# Nanobody design against an anti-sigma factor antagonist

The target is an anti-sigma factor antagonist from a Chloroflexota bacterium.

Target sequence: MSHSAFSDPHRIQYFEVIGRVDGTNTVSLFETLDKAIANGFTQLILDLNGVVYINSAGLRELVMIFKRVQQKGGMLHIANPSDYVKTVLELVGLDTLFEIHTNFSLDLLNLSRDNGSILHPQICYLS

Starting nanobody, numbered sequentially: QVQLQESGGGLVQAGGSLRLSCAASGSTSGIPVMGWYRQAPGKEREQVAGIFRDGSTNYADSVKGRFTISRDNDTVYLQMNSLKPEDTAVYYCAALKFSSRSDLDFTIYWGQGTQVTVSS

Structure prediction before any mutation:
Amino acid sequence: MSHSAFSDPHRIQYFEVIGRVDGTNTVSLFETLDKAIANGFTQLILDLNGVVYINSAGLRELVMIFKRVQQKGGMLHIANPSDYVKTVLELVGLDTLFEIHTNFSLDLLNLSRDNGSILHPQICYLS
Amino acid sequence: QVQLQESGGGLVQAGGSLRLSCAASGSTSGIPVMGWYRQAPGKEREQVAGIFRDGSTNYADSVKGRFTISRDNDTVYLQMNSLKPEDTAVYYCAALKFSSRSDLDFTIYWGQGTQVTVSS
């Protein structure tokens, strides 16, 4: 985990994603991420620990979200993908587009924030 | 539905070269990308290189300039030059295949692996 990416914890929003990333939740995911960006969170962490399935529509969904965050000067981070999801991202070359963090925990964010702020995770259910 | 067969592994002195091959057979249409992974004892499997059908490639930083991936139809090759003891691992071929009935779904196929041992 790169400490420099999380140097301003007030701009970091964490989401735990559970279920399928298959393109059927694009509108809901856009709305959630748009709200975070509008509130000044430009470093968005999608924790995929609970994601067991991804397909091509889901990959497109992630790219669309990345481009939107990048347009606003931020970064989309992928955390804790399963071996399957990580391999998919690597094979299609999206691991060079996203920052991917394995073994991520909120404790690492607390260690990166010297001011003591604590992020409250939000849970996104995708189906 | 897809079988991947690796070959070309073996024992080689540091500084030497090996060429790995991986032949895909079975239902091989709809494979946009193939690649090589490796796993050393006690370590997580890591990507070494990938190659798309259009010929574009990517490499792990640890092998850039030393390894070259290439593809001829459904066979992928990994030319490994300037080998180091750190390159010792089981090397696995991987292929991503889209479902013939749906463009949305894909499956990852793995070979059985081929051992590469680089002695100092």
């Amino acid at each position: 985990m790169s400490h420099s990416a999380f140097s301003d914890p007030h701009r970091i929003q964490y989401f735990e994603v559970i279920g399928r990333v298959d393109g059927t939740n694009t509108v809901s995911l856009f709305e959630t991420l748009d709200k975070a960006i509008a509130n000044g969170f430009t470093q968005l962490i999608l924790d995929l620990n609970g994601v067991v399935y991804i397909n091509s529509a889901g990959l497109r969904e992630l790219v669309m979200i990345f481009k939107r965050v990048q347009q606003k000067g931020g970064m989309l981070h992928i955390a804790n993908p399963s071996d399957y999801v990580k391999t998919v991202l690597e094979l299609v070359g999206l691991d060079t587009l996203f920052e991917i963090h394995t073994n991520f925990s909120l404790d690492l964010l607390n260690l990166s924030r010297d001011n003591g702020s604590i992020l409250h995770p939000q849970i996104c259910y995708l189906s | 539905q897809v079988q991947l067969q690796e070959s070309g592994g073996g024992l080689v002195q540091a500084g030497g070269s090996l060429r790995l091959s991986c032949a895909a057979s079975g239902s091989t249409s709809g494979i946009p990308v193939m690649g090589w992974y490796r796993q050393a004892p006690g370590k997580e499997r890591e990507q070494v290189a990938g190659i798309f059908r259009d010929g574009s490639t990517n490499y792990a930083d640890s092998v850039k300039g030393r390894f070259t991936i290439s593809r001829d139809n459904d066979t992928v090759y990994l030319q490994m030059n300037s080998l180091k003891p750190e390159d010792t691992a089981v090397y696995y071929c991987a292929a991503l295949k889209f479902s013939s009935r749906s463009d949305l779904d894909f499956t990852i196929y793995w070979g059985q692996g081929t051992q590469v041992t680089v002695s100092s």

Every structure and binding effect described here is predicted by computation, not measured.

## CDR3 and the target surface around S56 and Y84

The binder bearing N58R, S102G and L104E is predicted to stick to the target better than the starting design. In CDR3, L104 bonds to target S56 only through its backbone. E104 keeps that pairing and adds hydrogen bonds to target S56 and the A57 backbone, packing against N55 and a salt bridge with R60. Binder R58, in CDR2, grazes target G93, while position 102 still has no steady contact. Pairing an acid with the target's arginine plausibly helps, though no mutation is tested alone. This variant becomes the parent.

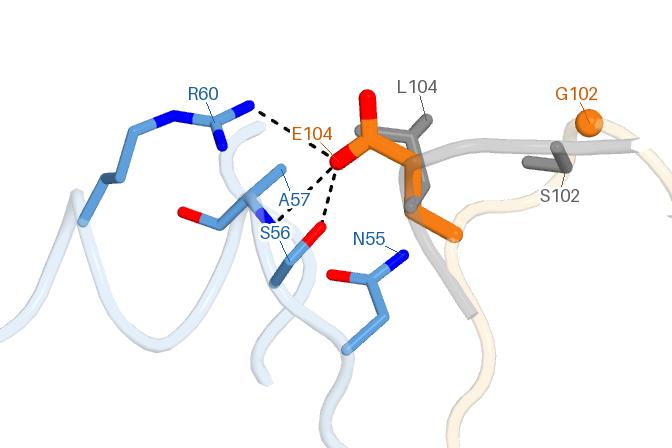
L104E and S102G, with old side chains in gray, new ones in orange, and target N55, S56, A57 and R60 in blue. Throughout, dashed lines are the polar contacts of just the one model drawn; the description keeps to bonds found in a majority of the models.

The next variant carries M34V and I108V, and predicted affinity improves. The shorter V108 still rests against target Y84 and T87 but trades V88 for L91, which V34 in CDR1 now brushes. Binder D105 gains a hydrogen bond to target N55, while packing is lost between binder E104 and target N55, and between binder D105 and target Y53. These small shifts offer no clear cause. Both mutations join the parent.

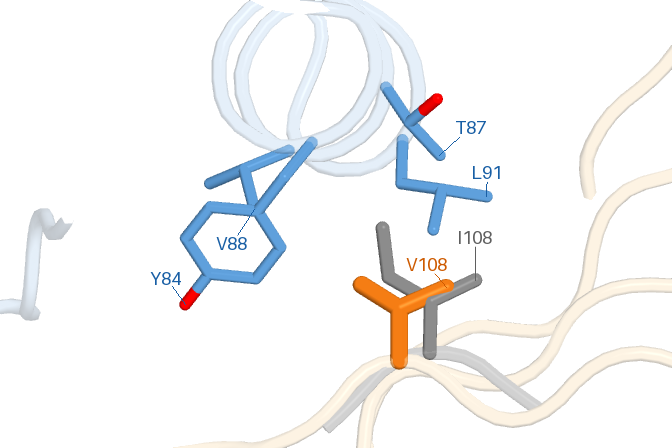
I108V beside target Y84, T87, V88 and L91.

The computed affinity conferred by E104S and D105E trails the parent's. S104 still bonds to target S56 but loses the links to A57 and R60. E105 keeps the hydrogen bond to target Y53, drops the one to N55 and reaches R20 for a salt bridge. The new charge pair apparently fails to cover the losses, and the parent stays.

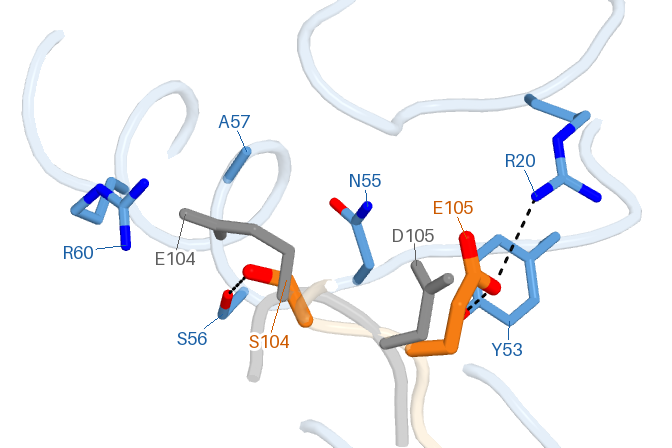
E104S and D105E with target R20, Y53, N55, S56, A57 and R60.

## The target's L91–V92 patch and the polar edge of CDR3

With G35F, L96V and D105T, the complex is predicted to form far less readily than with the parent. No reliable pose emerges, so the new contacts are unknown. In the parent, G35 in CDR1 and L96 in CDR3 lightly touch target L91, while D105 bonds to target Y53 and N55. A ring in place of glycine may crowd the site, and threonine may not reproduce the aspartate's bonds.

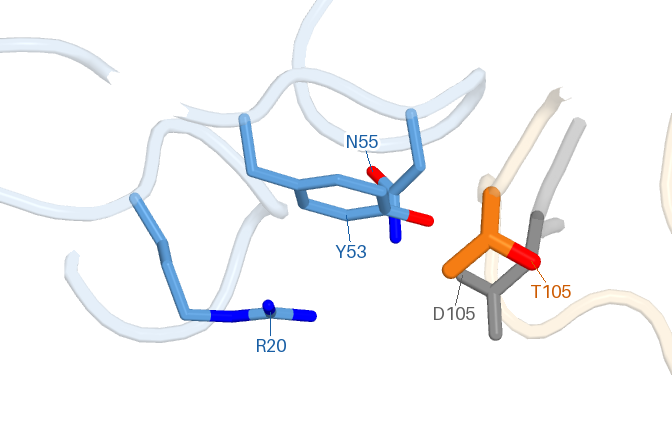
D105T laid onto the parent's pose, near target R20, Y53 and N55.

The binder bearing G35L, F52N and L96I is expected to hold the target less well than the parent does. L35 packs against target E90 and L91, and I96 against target L91, but N52 in CDR2 gives up the phenylalanine's contact with target V92. Binder Y37 also loses its packing on target L91, and binder Q47 and E104 lose hydrogen bonds to target E90 and S56, respectively. The added bulk may displace existing contacts.

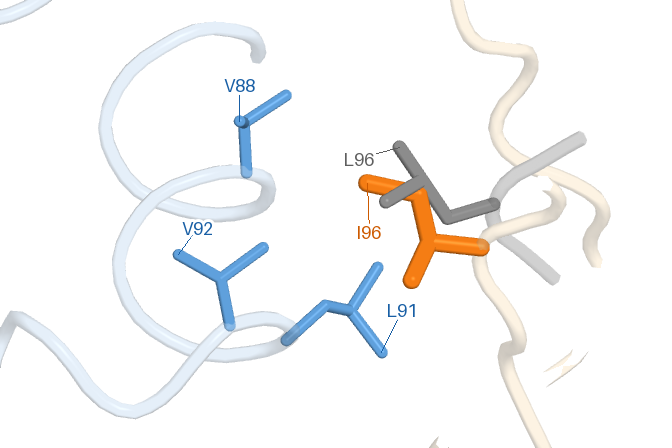
L96I beside target V88, L91 and V92.

Next come R58P, L96W and D105E, and modelled affinity worsens sharply. The binder cannot be placed with confidence. The parent's L96 lies just within reach of target V88, L91 and V92, where tryptophan may not fit. Proline could also distort the binder's backbone near target G93, and E105 lengthens a side chain that already reaches its partners.

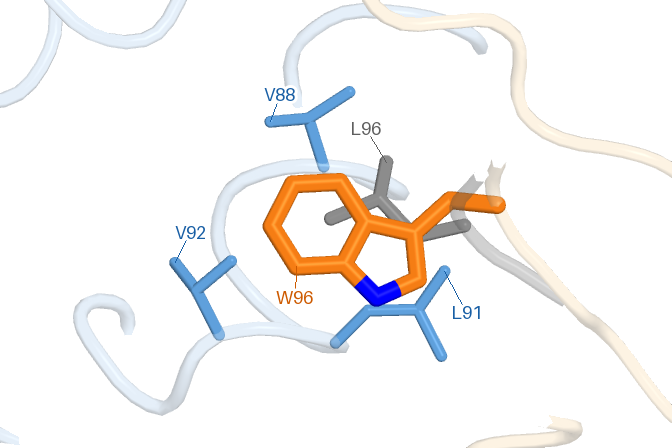
L96W laid onto the parent's pose, near target V88, L91 and V92.

The predicted affinity conferred by G35F and E104Y falls far below the parent's. There is no dependable pose to inspect. Tyrosine lacks the charge that E104 offers target R60, and G35F again puts a ring where the parent has no side chain. Either could be responsible.

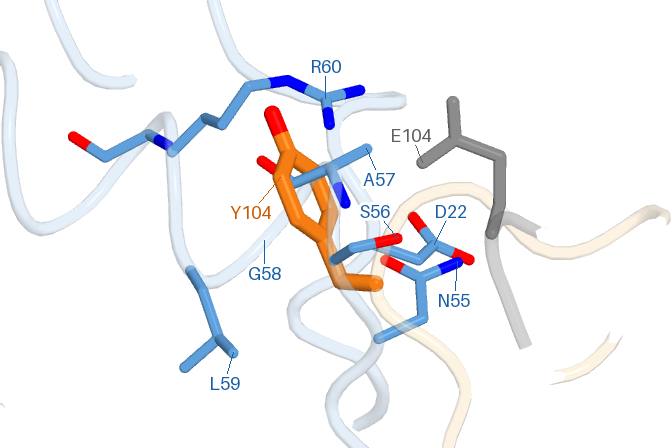
E104Y laid onto the parent's pose, with target residues including N55, S56, A57 and R60.

With F52L, L96P and E104P, the modelled complex forms far less readily than the parent's. Its geometry is again uncertain. Proline has no backbone NH and restricts loop shape, so it may disrupt the pairing of binder position 104 with target S56, or bend the base of CDR3 at 96. F52L also removes the ring that rests on target V92.

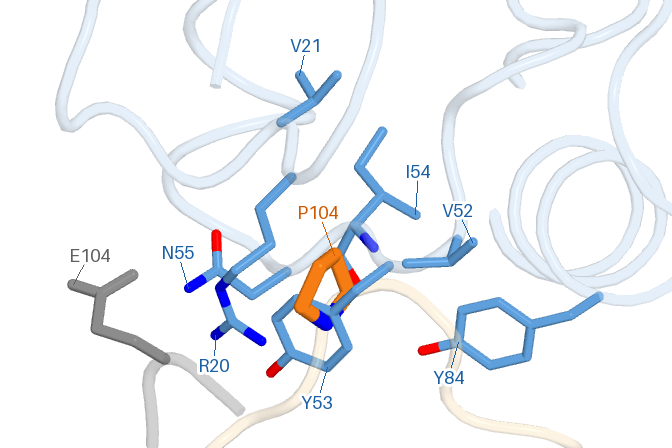
E104P laid onto the parent's pose, with target residues including Y53, I54, N55 and Y84.

## Binder positions 104–108 and the target's Y53–R60 stretch

The binder bearing F52S and D105A is predicted to stick less well than the parent. S52 loses contact with target V92. A105 packs against target Y53 and bonds to it through the backbone, but has no link to target N55. Neighbouring binder E104 loses its backbone bonds to target S56 and its salt bridge with R60, suggesting that D105 helps position the loop. Closer packing of binder R58 on target G93, and binder L96 on target L91, does not appear to compensate.

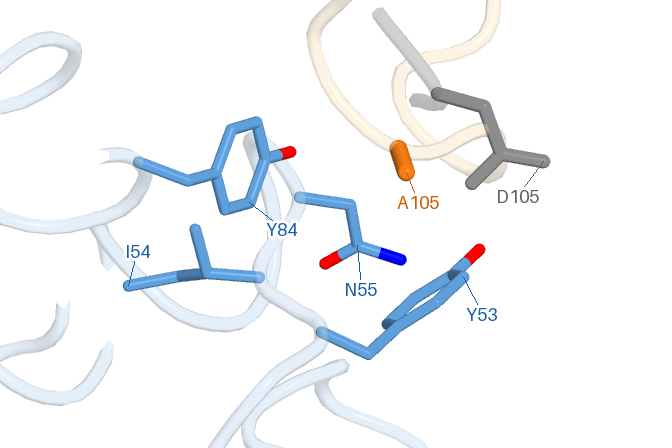
D105A beside target Y53, I54, N55 and Y84.

Another variant pairs E104M with D105P, and computed affinity worsens. M104 only skims target Y53 and N55, while P105 packs against target Y53. The parent's polar contacts at both positions disappear, as might be expected of nonpolar side chains. That probably outweighs a new backbone bond from binder D103 to target Y53 and closer packing of binder R58 on target G93.

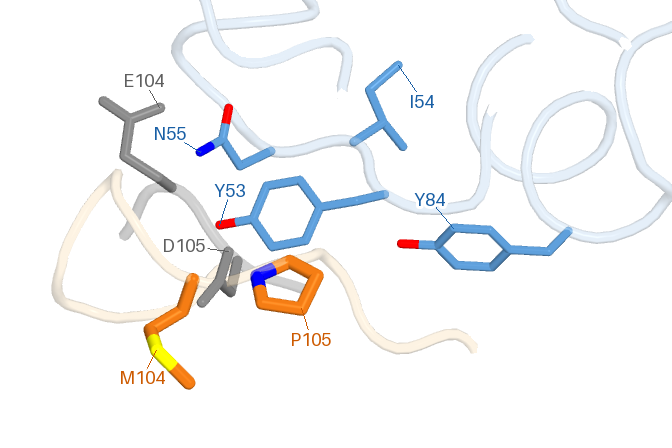
E104M and D105P near target Y53, I54, N55 and Y84, with the parent laid onto the variant's pose.

The affinity expected from F52N, F98L and F106Y trails the parent's. N52 loses target V92, and L98 loses a light touch on target S56. Y106 retains packing with target N55, S56, L59 and V88 and makes a backbone bond to Y84, but no longer meets I54. Binder E104 and D105 also lose some hydrogen bonding, although packing grows around target L91 and G93. The added hydroxyl may suit this largely nonpolar site poorly, but losing the other aromatic rings could matter as much.

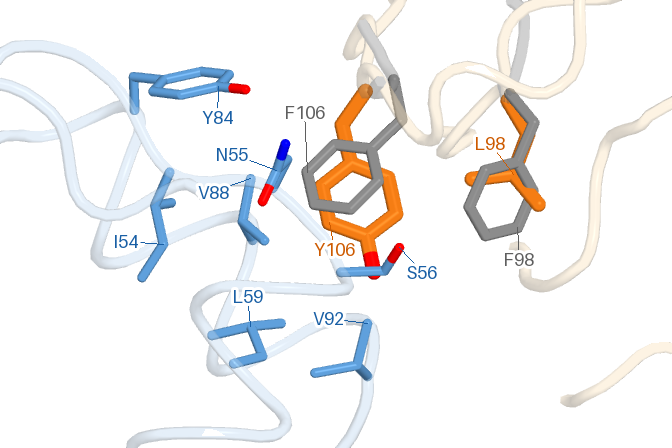
F106Y and F98L with target residues including I54, S56, L59, Y84 and V88.

With E104I, F106I and V108F, the complex is computed to form far less readily than with the parent. The binder adopts a different pose: I104 meets target Q43 and H77, I106 meets target H101 and F104, and F108 lies against target N103, F104, S105 and L108. Removing the charge while reshaping the hydrophobic side chains probably spoils the match between CDR3 and its original site.

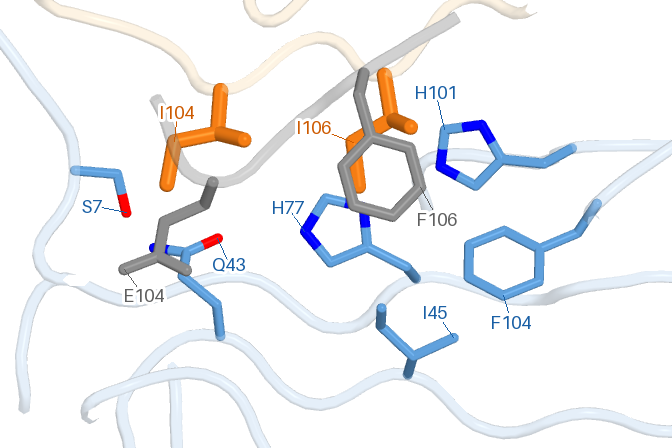
F106I and E104I near target Q43, H77, H101 and F104, with the parent laid onto the variant's pose.

The binder bearing V34L, D105L and F106Y is predicted to hold the target far more weakly than the parent does. L34, like valine, only brushes target L91. L105 exchanges hydrogen bonds to target Y53 and N55 for packing on Y53 and Y84, and binder Y106 again misses target I54. Although unchanged, binder E104 loses its hydrogen bonds to target S56, which suggests that the disturbance spreads along the loop.

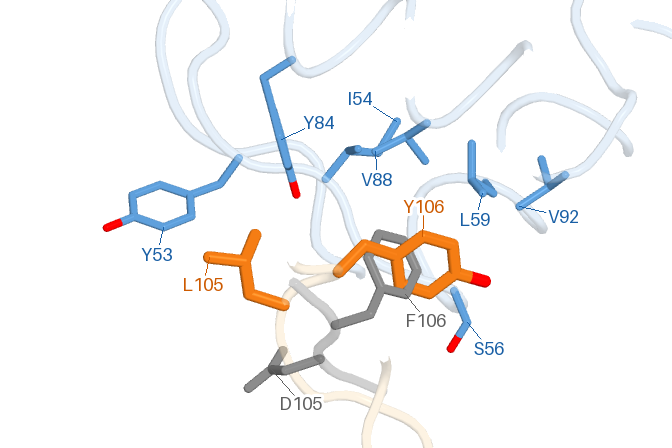
F106Y and D105L with target residues including Y53, I54, S56, L59 and Y84.

## The rim around target Y84 and V92–D95

The next mutations are P32Y, R101P and T107D, and predicted affinity improves. None of the replaced residues has a steady target contact. Now Y32 in CDR1 grazes target V92, D107 grazes target Y84, and P101 makes no lasting contact. Binder F98 settles against target S56, while binder V108 loses target T87. The contacts do not clearly explain the gain, which could reflect loop shape or stiffness. All three mutations enter the parent.

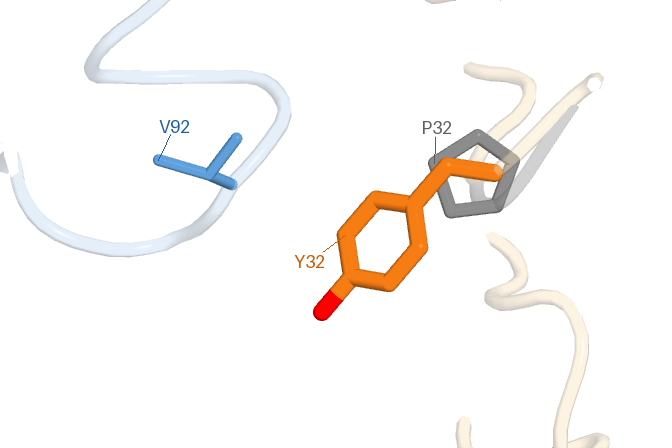
P32Y beside target V92.

The modelled affinity conferred by V33Y, R58Y and D107V falls far short of the new parent's. No trustworthy pose results. In this parent, R58 bonds to the backbone of target E90, packs against G93 and forms a salt bridge with D95, a charge pair that tyrosine cannot supply. Binder V33 already fits against target L91, so a large ring there may clash. D107V also removes a charge beside target Y84.

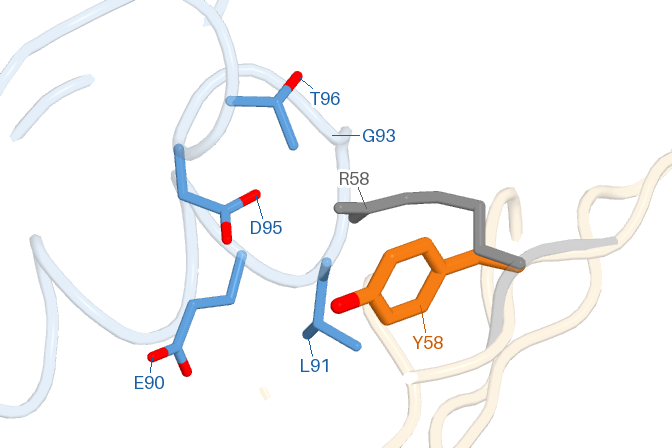
R58Y laid onto the parent's pose, near target E90, L91, G93, D95 and T96.

## The interface as a whole

The best design carries P32Y, M34V, N58R, R101P, S102G, L104E, T107D and I108V. It is predicted to bind far better than the starting nanobody, with a confidently modelled interface.

Final sequence: QVQLQESGGGLVQAGGSLRLSCAASGSTSGIYVVGWYRQAPGKEREQVAGIFRDGSTRYADSVKGRFTISRDNDTVYLQMNSLKPEDTAVYYCAALKFSSPGDEDFDVYWGQGTQVTVSS

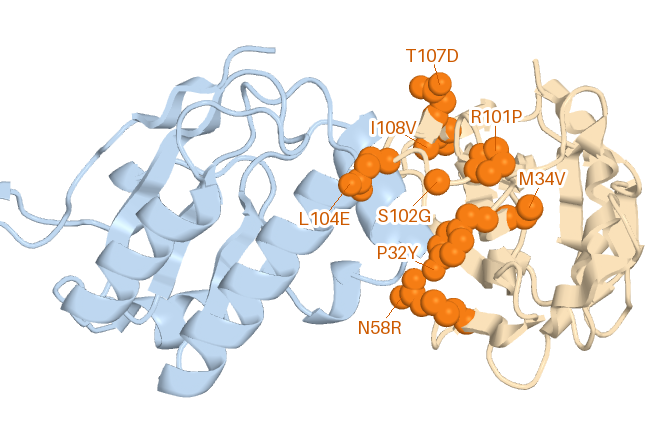
The final complex, with the target in pale blue, the binder in pale orange and side chains that differ from the start as orange spheres.

The predictions favor a CDR3 with acids at 104 and 105 followed by a nonpolar ring. Glutamate at 104 links target S56 and R60, aspartate at 105 bonds to target Y53 and N55, and phenylalanine at 106 fits against target I54, L59 and V88. A compact hydrophobic residue such as valine at binder 108 covers target Y84 and L91.

Along the target helix that carries L91, they favor modest hydrophobic packing bordered by polar contacts. Binder V33 meets target L91, binder F52 meets target V92, and arginine at binder 58 pairs with target D95. The framework takes part too: Y37 and Q47 bond to target E90, R45 pairs with target D83, and W110 rests on target T87.

On the binder, the predictions argue against bulk at 35, nonpolar residues at 104 or 105, and replacing F52, L96 or F106. Every variant that improves changes only positions with little or no side-chain contact, apart from the conservative I108V. Because mutations always come in groups, each single-position preference remains an inference.